Side-chain chemistry at a nanobody interface with the Era KH domain

A binder that covers a protein surface must displace water from both apolar side chains and polar groups, fitting closely against the former while leaving the latter with partners. Here that problem is posed by a site spanning helices, strands and loops on the KH type-2 domain of the GTPase Era from Coxiella burnetii. All structures and outcomes described are computed, and none has been confirmed by experiment.

The target sequence is: LGQEIPYSLAVTLIEFRKEEKIIRISAVIWVEKKSQKGIVIGKGGERLKRVGTNARLDMEKWFGKRVFLQLWVKVKS

The starting nanobody is: EVQLVESGGGLVQPGGSLRLSCAASDYARRALLMGWYRQAPGKGREFVAAISKSGSTVYADSVKGRFTISRDNSKNTVYLQMNSLRAEDTAVYYCAALFLGLVLRVYWGQGTQVTVSS

The two are predicted to dock like this:
Amino acid sequence: LGQEIPYSLAVTLIEFRKEEKIIRISAVIWVEKKSQKGIVIGKGGERLKRVGTNARLDMEKWFGKRVFLQLWVKVKS
Amino acid sequence: EVQLVESGGGLVQPGGSLRLSCAASDYARRALLMGWYRQAPGKGREFVAAISKSGSTVYADSVKGRFTISRDNSKNTVYLQMNSLRAEDTAVYYCAALFLGLVLRVYWGQGTQVTVSS
Repeated sequence: LGQEIPYSLAVTLIEFRKEEKIIRISAVIWVEKKSQKGIVIGKGGERLKRVGTNARLDMEKWFGKRVFLQLWVKVKS
Repeated sequence: EVQLVESGGGLVQPGGSLRLSCAASDYARRALLMGWYRQAPGKGREFVAAISKSGSTVYADSVKGRFTISRDNSKNTVYLQMNSLRAEDTAVYYCAALFLGLVLRVYWGQGTQVTVSS
């Protein structure tokens, strides 16, 4: 099996820095339309919360350190 | 297709320097982060350094001050300058590309051997 490229969302990193005991990461997930923003966020924000939690846990494994992860969803102008 | 090809490994004496390169395919430009990991014999893969597209960096404590990660966006290439090398730096060094979508994905290169020995 070959490696598969993610096709869907443009993601921009806003913050990436190491604090004393934690790595801070902030990123924006860009969508084309406001309707897509609602889909990514999900009812009550549940989908975005799950995506963020899973990504944070995976990042903690990859960095070997605690991670603070903040995700935003914005519509492209 | 994400493709990552490392080069620049070799044998060097303690205190010496090496510069690793990671040539990345055009698709790797979408990565949230690019970075270097290393794996010594019989050990797990350990984080070394990461860099964002804008040039922000994070280093493992064990290499801070000795290693410098950098990138040349025009060549789609990430570098690891390794100075003041020690025997414990001996490992296979892997380039990695971290993508965020609905799930986090990490893609790996094939690795390049660095050996620090008297």

Numbering runs sequentially along each chain and follows no antibody scheme. Initially, the binder's CDR1 and CDR2 loops lie on the strands around target Leu13 and Phe16, while CDR3 reaches target Val11 and the helix bearing Asp58, Met59 and Trp62. The framework covers target Trp62 and Phe63, and its Asp61 forms a salt bridge with target Lys18. Each mutant derives from, and is compared with, the best design so far, called the working design.

The first mutant, Leu32→Trp/Ala50→Arg, replaces residues resting on target Leu13 and Phe16, respectively. It seems from the prediction to bind far less strongly than the starting design, which is retained. No reliable pose emerges. Either larger side chain could crowd the strands, but their effects cannot be separated.

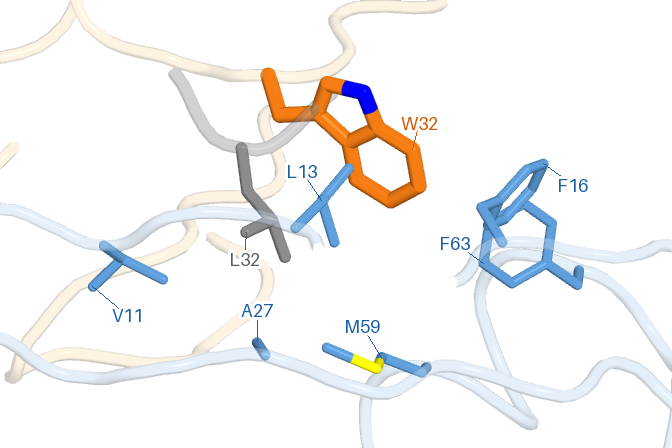
Leu32→Trp near target Val11, Leu13, Phe16 and Met59, with the old side chain gray, the new one orange and target residues blue. In every panel, a dashed line is a polar contact in that particular model; the text follows the consensus of the predictions, so the two can differ.

In Leu33→Lys/Leu102→Met, the first leucine lies against target Phe16 and the second grazes target Arg47 and Val51. This mutant is a much weaker predicted binder and is discarded. Its placement is uncertain. A charge beside an aromatic surface may be costly to desolvate, although the methionine could also contribute.

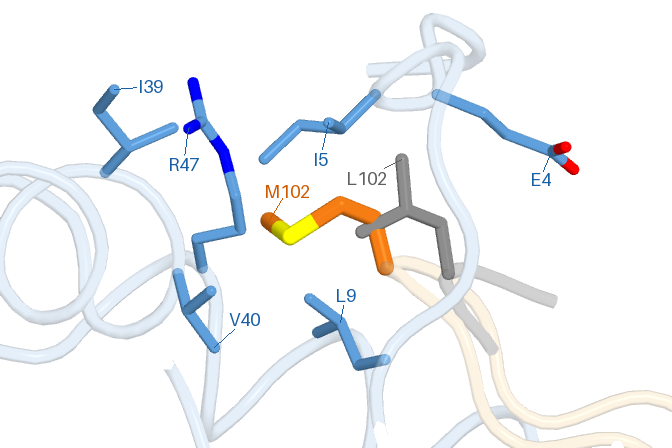
Leu102→Met near target Ile5, Leu9, Val40 and Arg47.

Consider Leu32→Tyr/Ser56→Gly/Leu102→Phe, which alters contacts with target Leu13, Phe16 and, marginally, Arg47 and Val51. Predicted binding worsens greatly, and the mutant is set aside. Without a dependable pose, neither the added aromatic bulk nor the flexibility of glycine can be singled out.

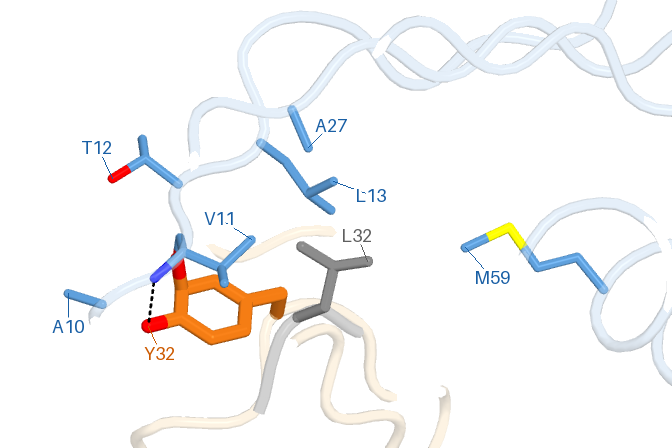
Leu32→Tyr near target Val11, Leu13 and Met59.

Leu33→Val/Ala50→Leu/Leu102→Tyr changes two neighbours of target Phe16 and the leucine near target Arg47 and Val51. I read the prediction as a large loss for binding, so the starting design stands. No trustworthy complex is obtained. Reshaping the surface against target Phe16 may spoil the fit even though that surface stays apolar.

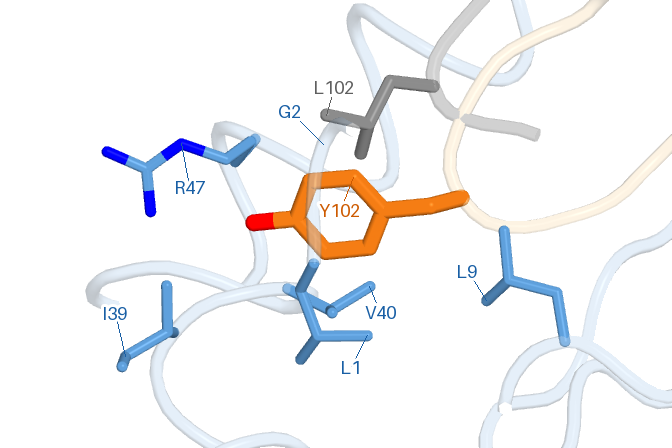
Leu102→Tyr near target Leu9, Val40 and Arg47.

Ser56→Met/Gly101→Asp replaces a CDR2 serine on target Phe16 and a CDR3 glycine that skims target Val51. The mutant appears to bind more strongly in the model and becomes the working design. Met56 extends along target Leu13, Ile14, Glu15 and Phe16, and binder Ser52 gains contact with the same Leu13. Asp101 only brushes target Leu9. A long, flexible side chain covering more of the strand is a plausible explanation, but neither substitution is tested alone.

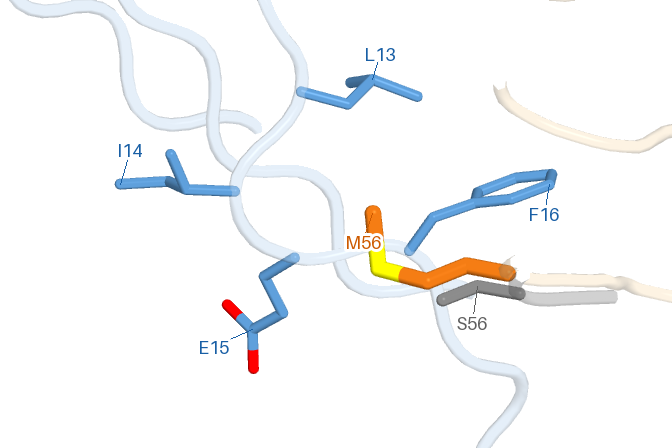
Ser56→Met beside target Leu13, Ile14, Glu15 and Phe16.

Leu33→Ala/Leu98→Asp/Leu104→His removes leucines that now meet the target at Leu13 and Phe16, at Trp62, and at Asp58 and Met59, respectively. The result is a far weaker predicted binder and is not kept. No pose is well supported. Losing so much apolar surface while placing a carboxylate near target Asp58 probably disfavours association.

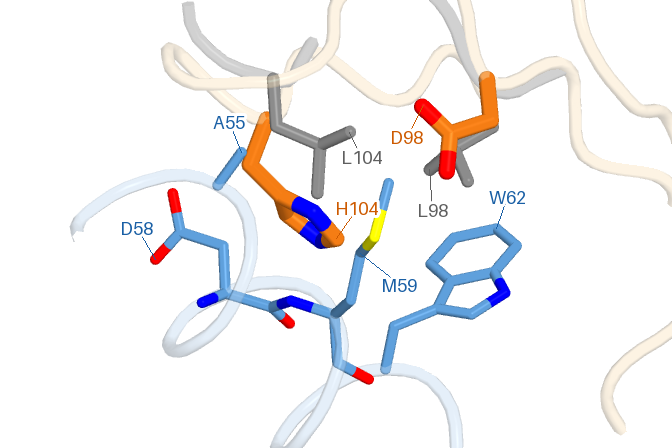
Leu104→His/Leu98→Asp laid onto the earlier design's pose, with target Ala55, Asp58, Met59 and Trp62.

Take Leu98→Gly/Leu104→Arg, which replaces the same CDR3 leucines on target Trp62, Asp58 and Met59. It worsens predicted binding and is dropped. Arg104 forms a salt bridge with target Asp58 and a hydrogen bond to the backbone of target Asn54, but Gly98 scarcely reaches target Trp62. Binder Leu100 trades target Leu71 for Val11, and binder Leu102 leaves target Leu9. The new polar bonds apparently fail to repay the lost packing.

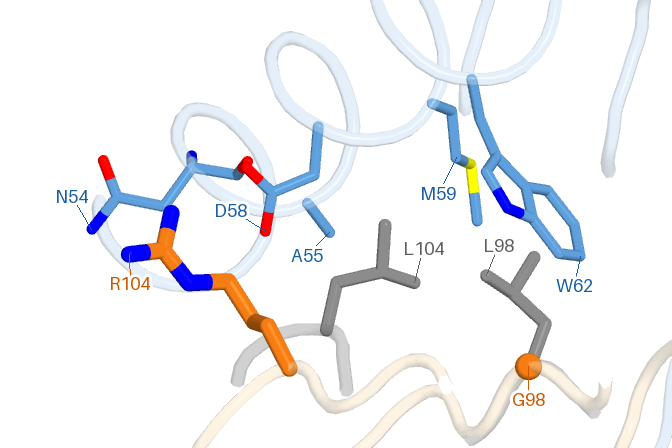
Leu104→Arg/Leu98→Gly beside target Asn54, Asp58, Met59 and Trp62.

Leu32→Met alters a CDR1 residue seated on target Val11 and Leu13. The computed result amounts to a gain for binding, and Met32 joins the working design. It keeps both contacts and also reaches target Met59. Binder Arg30 gains a hydrogen bond to the backbone of target Ser8, while binder Leu98 releases target Trp62. The unbranched methionine probably spans the gap between strand and helix better than leucine does.

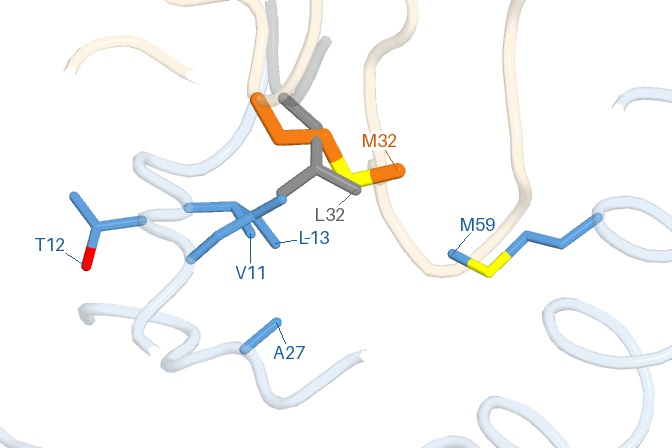
Leu32→Met among target Val11, Leu13, Ala27 and Met59.

Ser52→Gly/Leu98→Gly removes one side chain touching target Leu13 and another now just within reach of target Phe63. The mutant seems to bind far less strongly in the prediction and is rejected. Its docking is unresolved. The modest original contacts hardly explain so large an effect, though the glycines may loosen both loops.

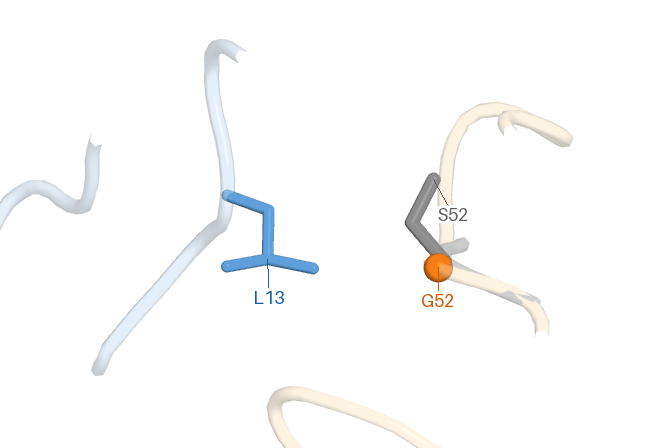
Ser52→Gly beside target Leu13.

In Thr57→Val/Leu102→Tyr/Val106→Ile, the threonine grazes target Phe16, the leucine lies on target Leu9 and Val51, and the valine meets target Trp62. This mutant is a stronger predicted binder, and all three substitutions are carried forward. Tyr102 keeps the leucine's partners, adds target Ile5 and Pro6, and hydrogen bonds to the backbone of that proline. Val57 and Ile106 preserve the earlier contacts, while binder Arg30 loses its hydrogen bond. A ring with a polar tip plausibly suits this target loop, although its contribution is not isolated. The earlier loss involving Tyr102 may therefore reflect its companion substitutions or the different background.

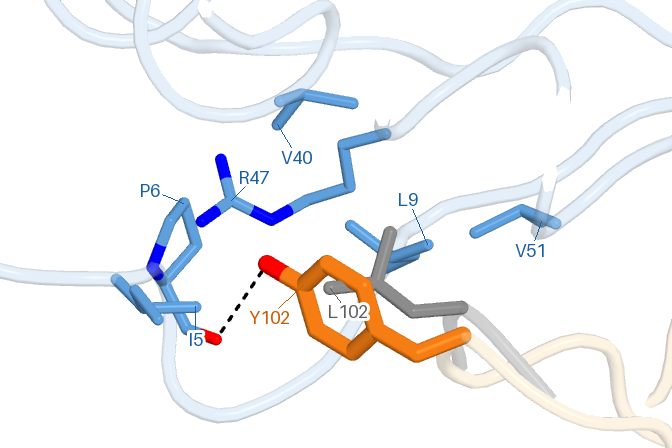
Leu102→Tyr among target Ile5, Pro6, Leu9 and Val51.

Consider Met32→Leu/Met56→Ser/Tyr102→Phe, affecting residues that reach target Met59, the strand from Leu13 to Phe16, and the loop around Pro6. Predicted binding falls sharply, and the working design stands. Leu32 loses target Met59, Ser56 retains only target Phe16, and Phe102 meets target Ile5, Leu9, Val40 and Arg47 without a hydrogen bond. Contacts around target Trp62 also rearrange. Reduced reach and the missing hydroxyl may share responsibility.

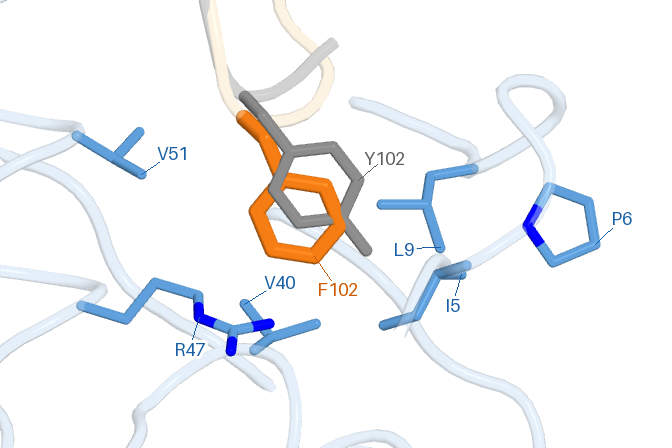
Tyr102→Phe among target Ile5, Pro6, Leu9, Val40 and Arg47.

Leu98→Lys changes a residue in only glancing contact with target Phe63. As I read it, the prediction is a large loss for binding, and leucine stays. Lys98 pairs with target Asp58 and lies against target Trp62, but the pose shifts. Binder Leu100 leaves target Leu71 for Val11 and Ile29, and binder Asp101 loses the contacts it has by now acquired with target Ser8 and the Leu9 backbone. The salt bridge may come at the expense of the rest of CDR3.

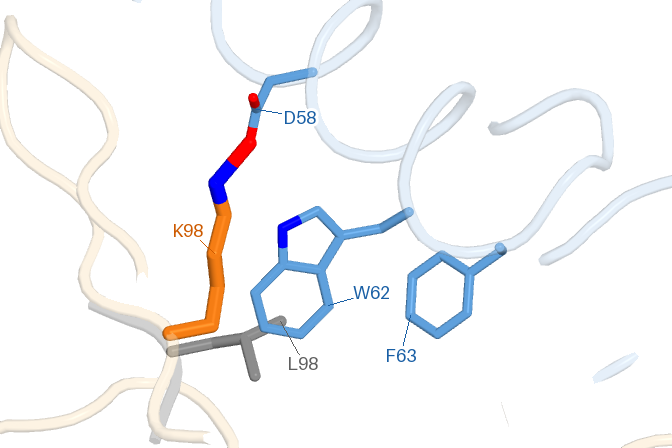
Leu98→Lys beside target Asp58, Trp62 and Phe63.

Leu100→Trp enlarges the CDR3 residue resting on target Leu71. The modelled mutant appears to bind much less strongly and is not adopted. Trp100 keeps that partner and adds target Val11, Ala55 and Met59. However, binder Met32 loses target Val11, and hydrogen bonds from binder Tyr59 to target Lys18 and binder Tyr102 to target Pro6 disappear. The indole probably makes room for itself by displacing other parts of the interface.

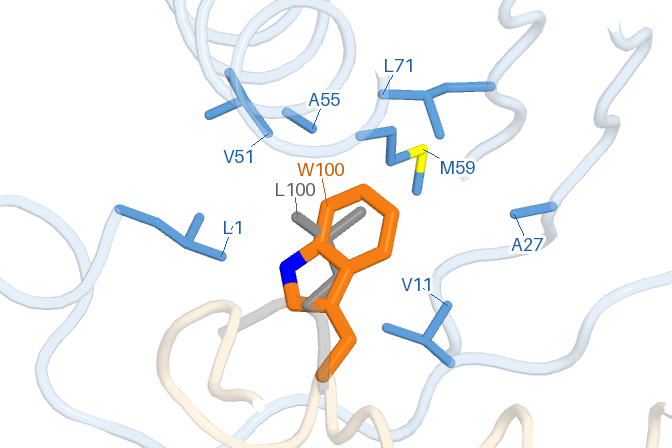
Leu100→Trp among target Val11, Ala55, Met59 and Leu71.

In Asp101→Leu/Ile106→Phe, the aspartate touches target Ser8 and hydrogen bonds to the backbone of target Leu9, while the isoleucine sits on target Trp62. This mutant is a far weaker predicted binder and is discarded. Leu101 merely brushes target Leu9 and Val51, Phe106 adds target Asp58, and binder Tyr102 loses its hydrogen bond. Leucine cannot replace a carboxylate as a partner for the backbone, which may explain part of the loss.

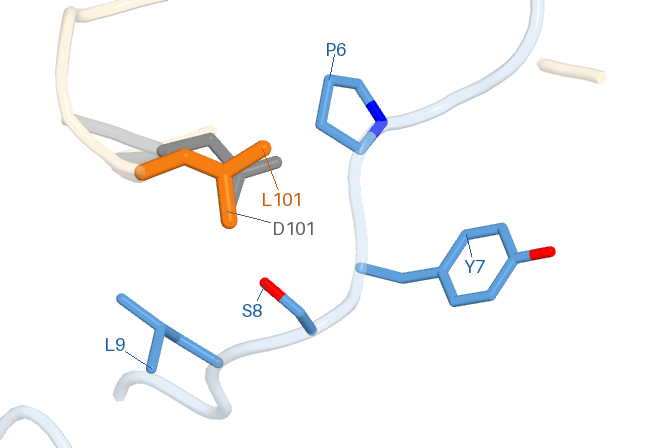
Asp101→Leu beside target Pro6, Tyr7, Ser8 and Leu9.

Take Tyr59→Gly/Leu98→Val, where the tyrosine's backbone bonds to target Lys18 and the leucine skims target Phe63. Predicted binding worsens, and neither substitution is kept. Gly59 preserves the bond, which needs no side chain, and Val98 meets target Trp62. Binder Trp108 loses that same partner and binder Tyr102 loses its hydrogen bond, suggesting an indirect cost.

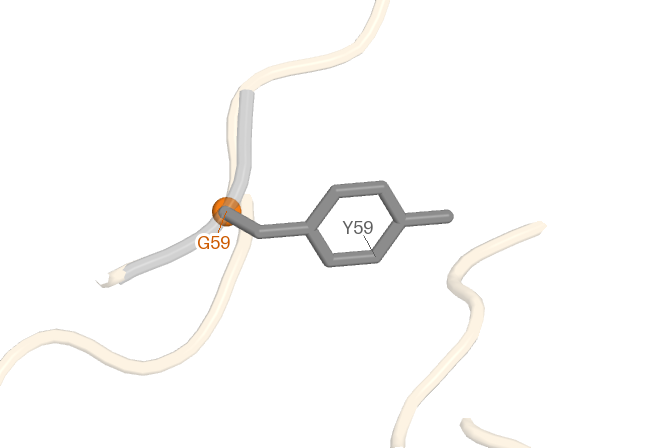
Tyr59→Gly, with no target residue close enough to be drawn.

Leu33→Glu/Leu100→Asp/Tyr102→Phe alters the partners of target Leu13 and Phe16, of Leu71, and of the loop around Pro6. The prediction represents a large loss for binding, leaving the working design unchanged. In a different pose, Glu33 meets target Ala10 and Val11 and bonds to the latter's backbone, Asp100 finds no stable partner, and Phe102 keeps only target Leu9. Carboxylates facing apolar surfaces probably make the original arrangement unfavourable.

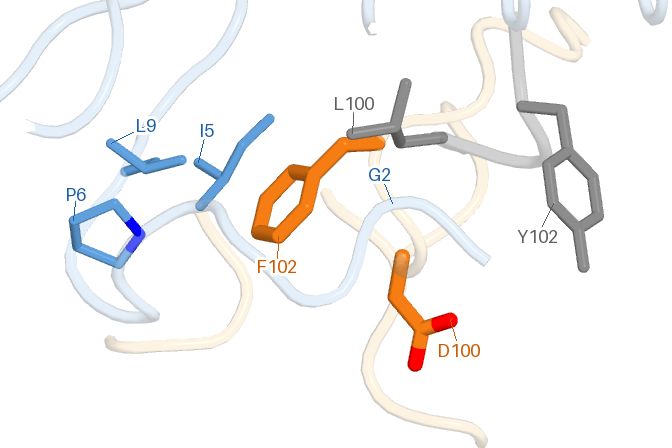
Tyr102→Phe/Leu100→Asp, with the old binder laid onto the new pose beside target Gly2, Ile5, Pro6 and Leu9.

Val57→Leu/Tyr59→Asp/Leu100→Gly changes residues that respectively graze target Phe16, bond to target Lys18 and rest on target Leu71. The mutant seems, by computation, to bind far less strongly and is set aside. Leu57 remains marginal, and Asp59 adds a salt bridge to target Lys18. Gly100 only skims target Val11, and binder Asp101 loses its hydrogen bond. Removing the leucine may both leave a gap and unsettle CDR3.

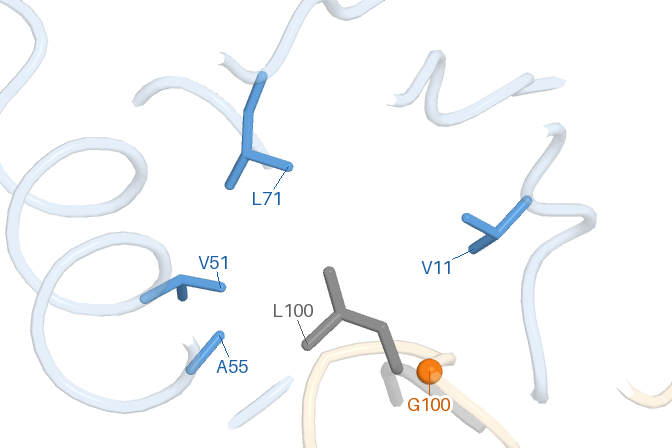
Leu100→Gly near target Val11, Val51, Ala55 and Leu71.

Leu98→Ala shortens the side chain that lightly touches target Phe63. This mutant is a weaker predicted binder and is not retained. Binder Ala98, Leu33 and Tyr37 all gain interactions with target Trp62, yet binder Tyr102 loses target Ile5 and its hydrogen bond to target Pro6. Since every mutant replacing Leu98 fares worse, this leucine may serve mainly to position CDR3.

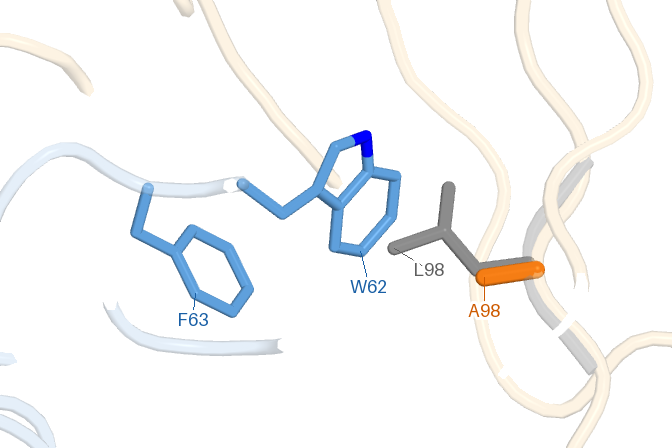
Leu98→Ala beside target Trp62 and Phe63.

The best design overall carries Leu32→Met/Ser56→Met/Thr57→Val/Gly101→Asp/Leu102→Tyr/Val106→Ile. It is predicted to bind far better than the starting nanobody, and its interface is modelled with confidence.

Its sequence is: EVQLVESGGGLVQPGGSLRLSCAASDYARRAMLMGWYRQAPGKGREFVAAISKSGMVVYADSVKGRFTISRDNSKNTVYLQMNSLRAEDTAVYYCAALFLDYVLRIYWGQGTQVTVSS

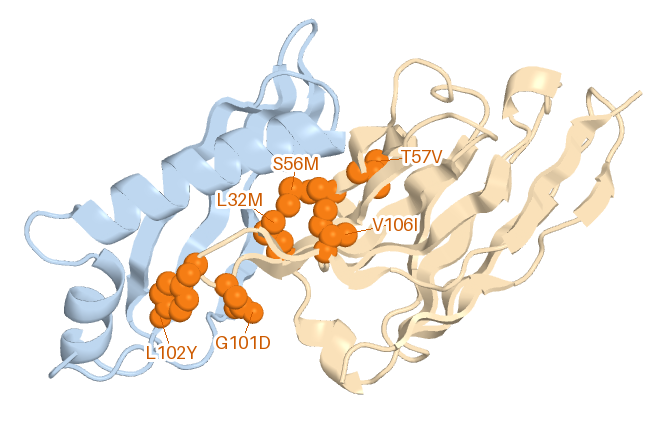
The whole final complex, with the target pale blue, the binder pale orange and side chains that differ from the start as orange spheres.

The predictions favour a binder that covers the target's strands with flexible apolar side chains. Binder Met32 links target Val11 and Leu13 to Met59 and is the only gain isolated by a single substitution. Binder Met56 follows the strand, while binder Leu33, Ala50 and Val58 surround target Phe16. In CDR3, the favoured design keeps leucines at 98, 100 and 104, and its Ile106 joins framework Tyr37, Phe47 and Trp108 around target Trp62 and Phe63. Its polar groups have specific partners: binder Asp101 and Tyr102 bond to the target backbone at Leu9 and Pro6, and binder Asp61 and the Tyr59 backbone engage target Lys18.

The predictions disfavour lysine or alanine at binder position 98 and tryptophan at 100. With less certainty, because the substitutions come in combination, they also disfavour aromatic rings at 32, larger residues at 50, charges at 33, 100 or 104, glycine in place of the CDR3 leucines, and loss of the polar groups at 101 and 102. Against this target, an added salt bridge or a wider local contact is not expected to help if it disturbs the fit of CDR3.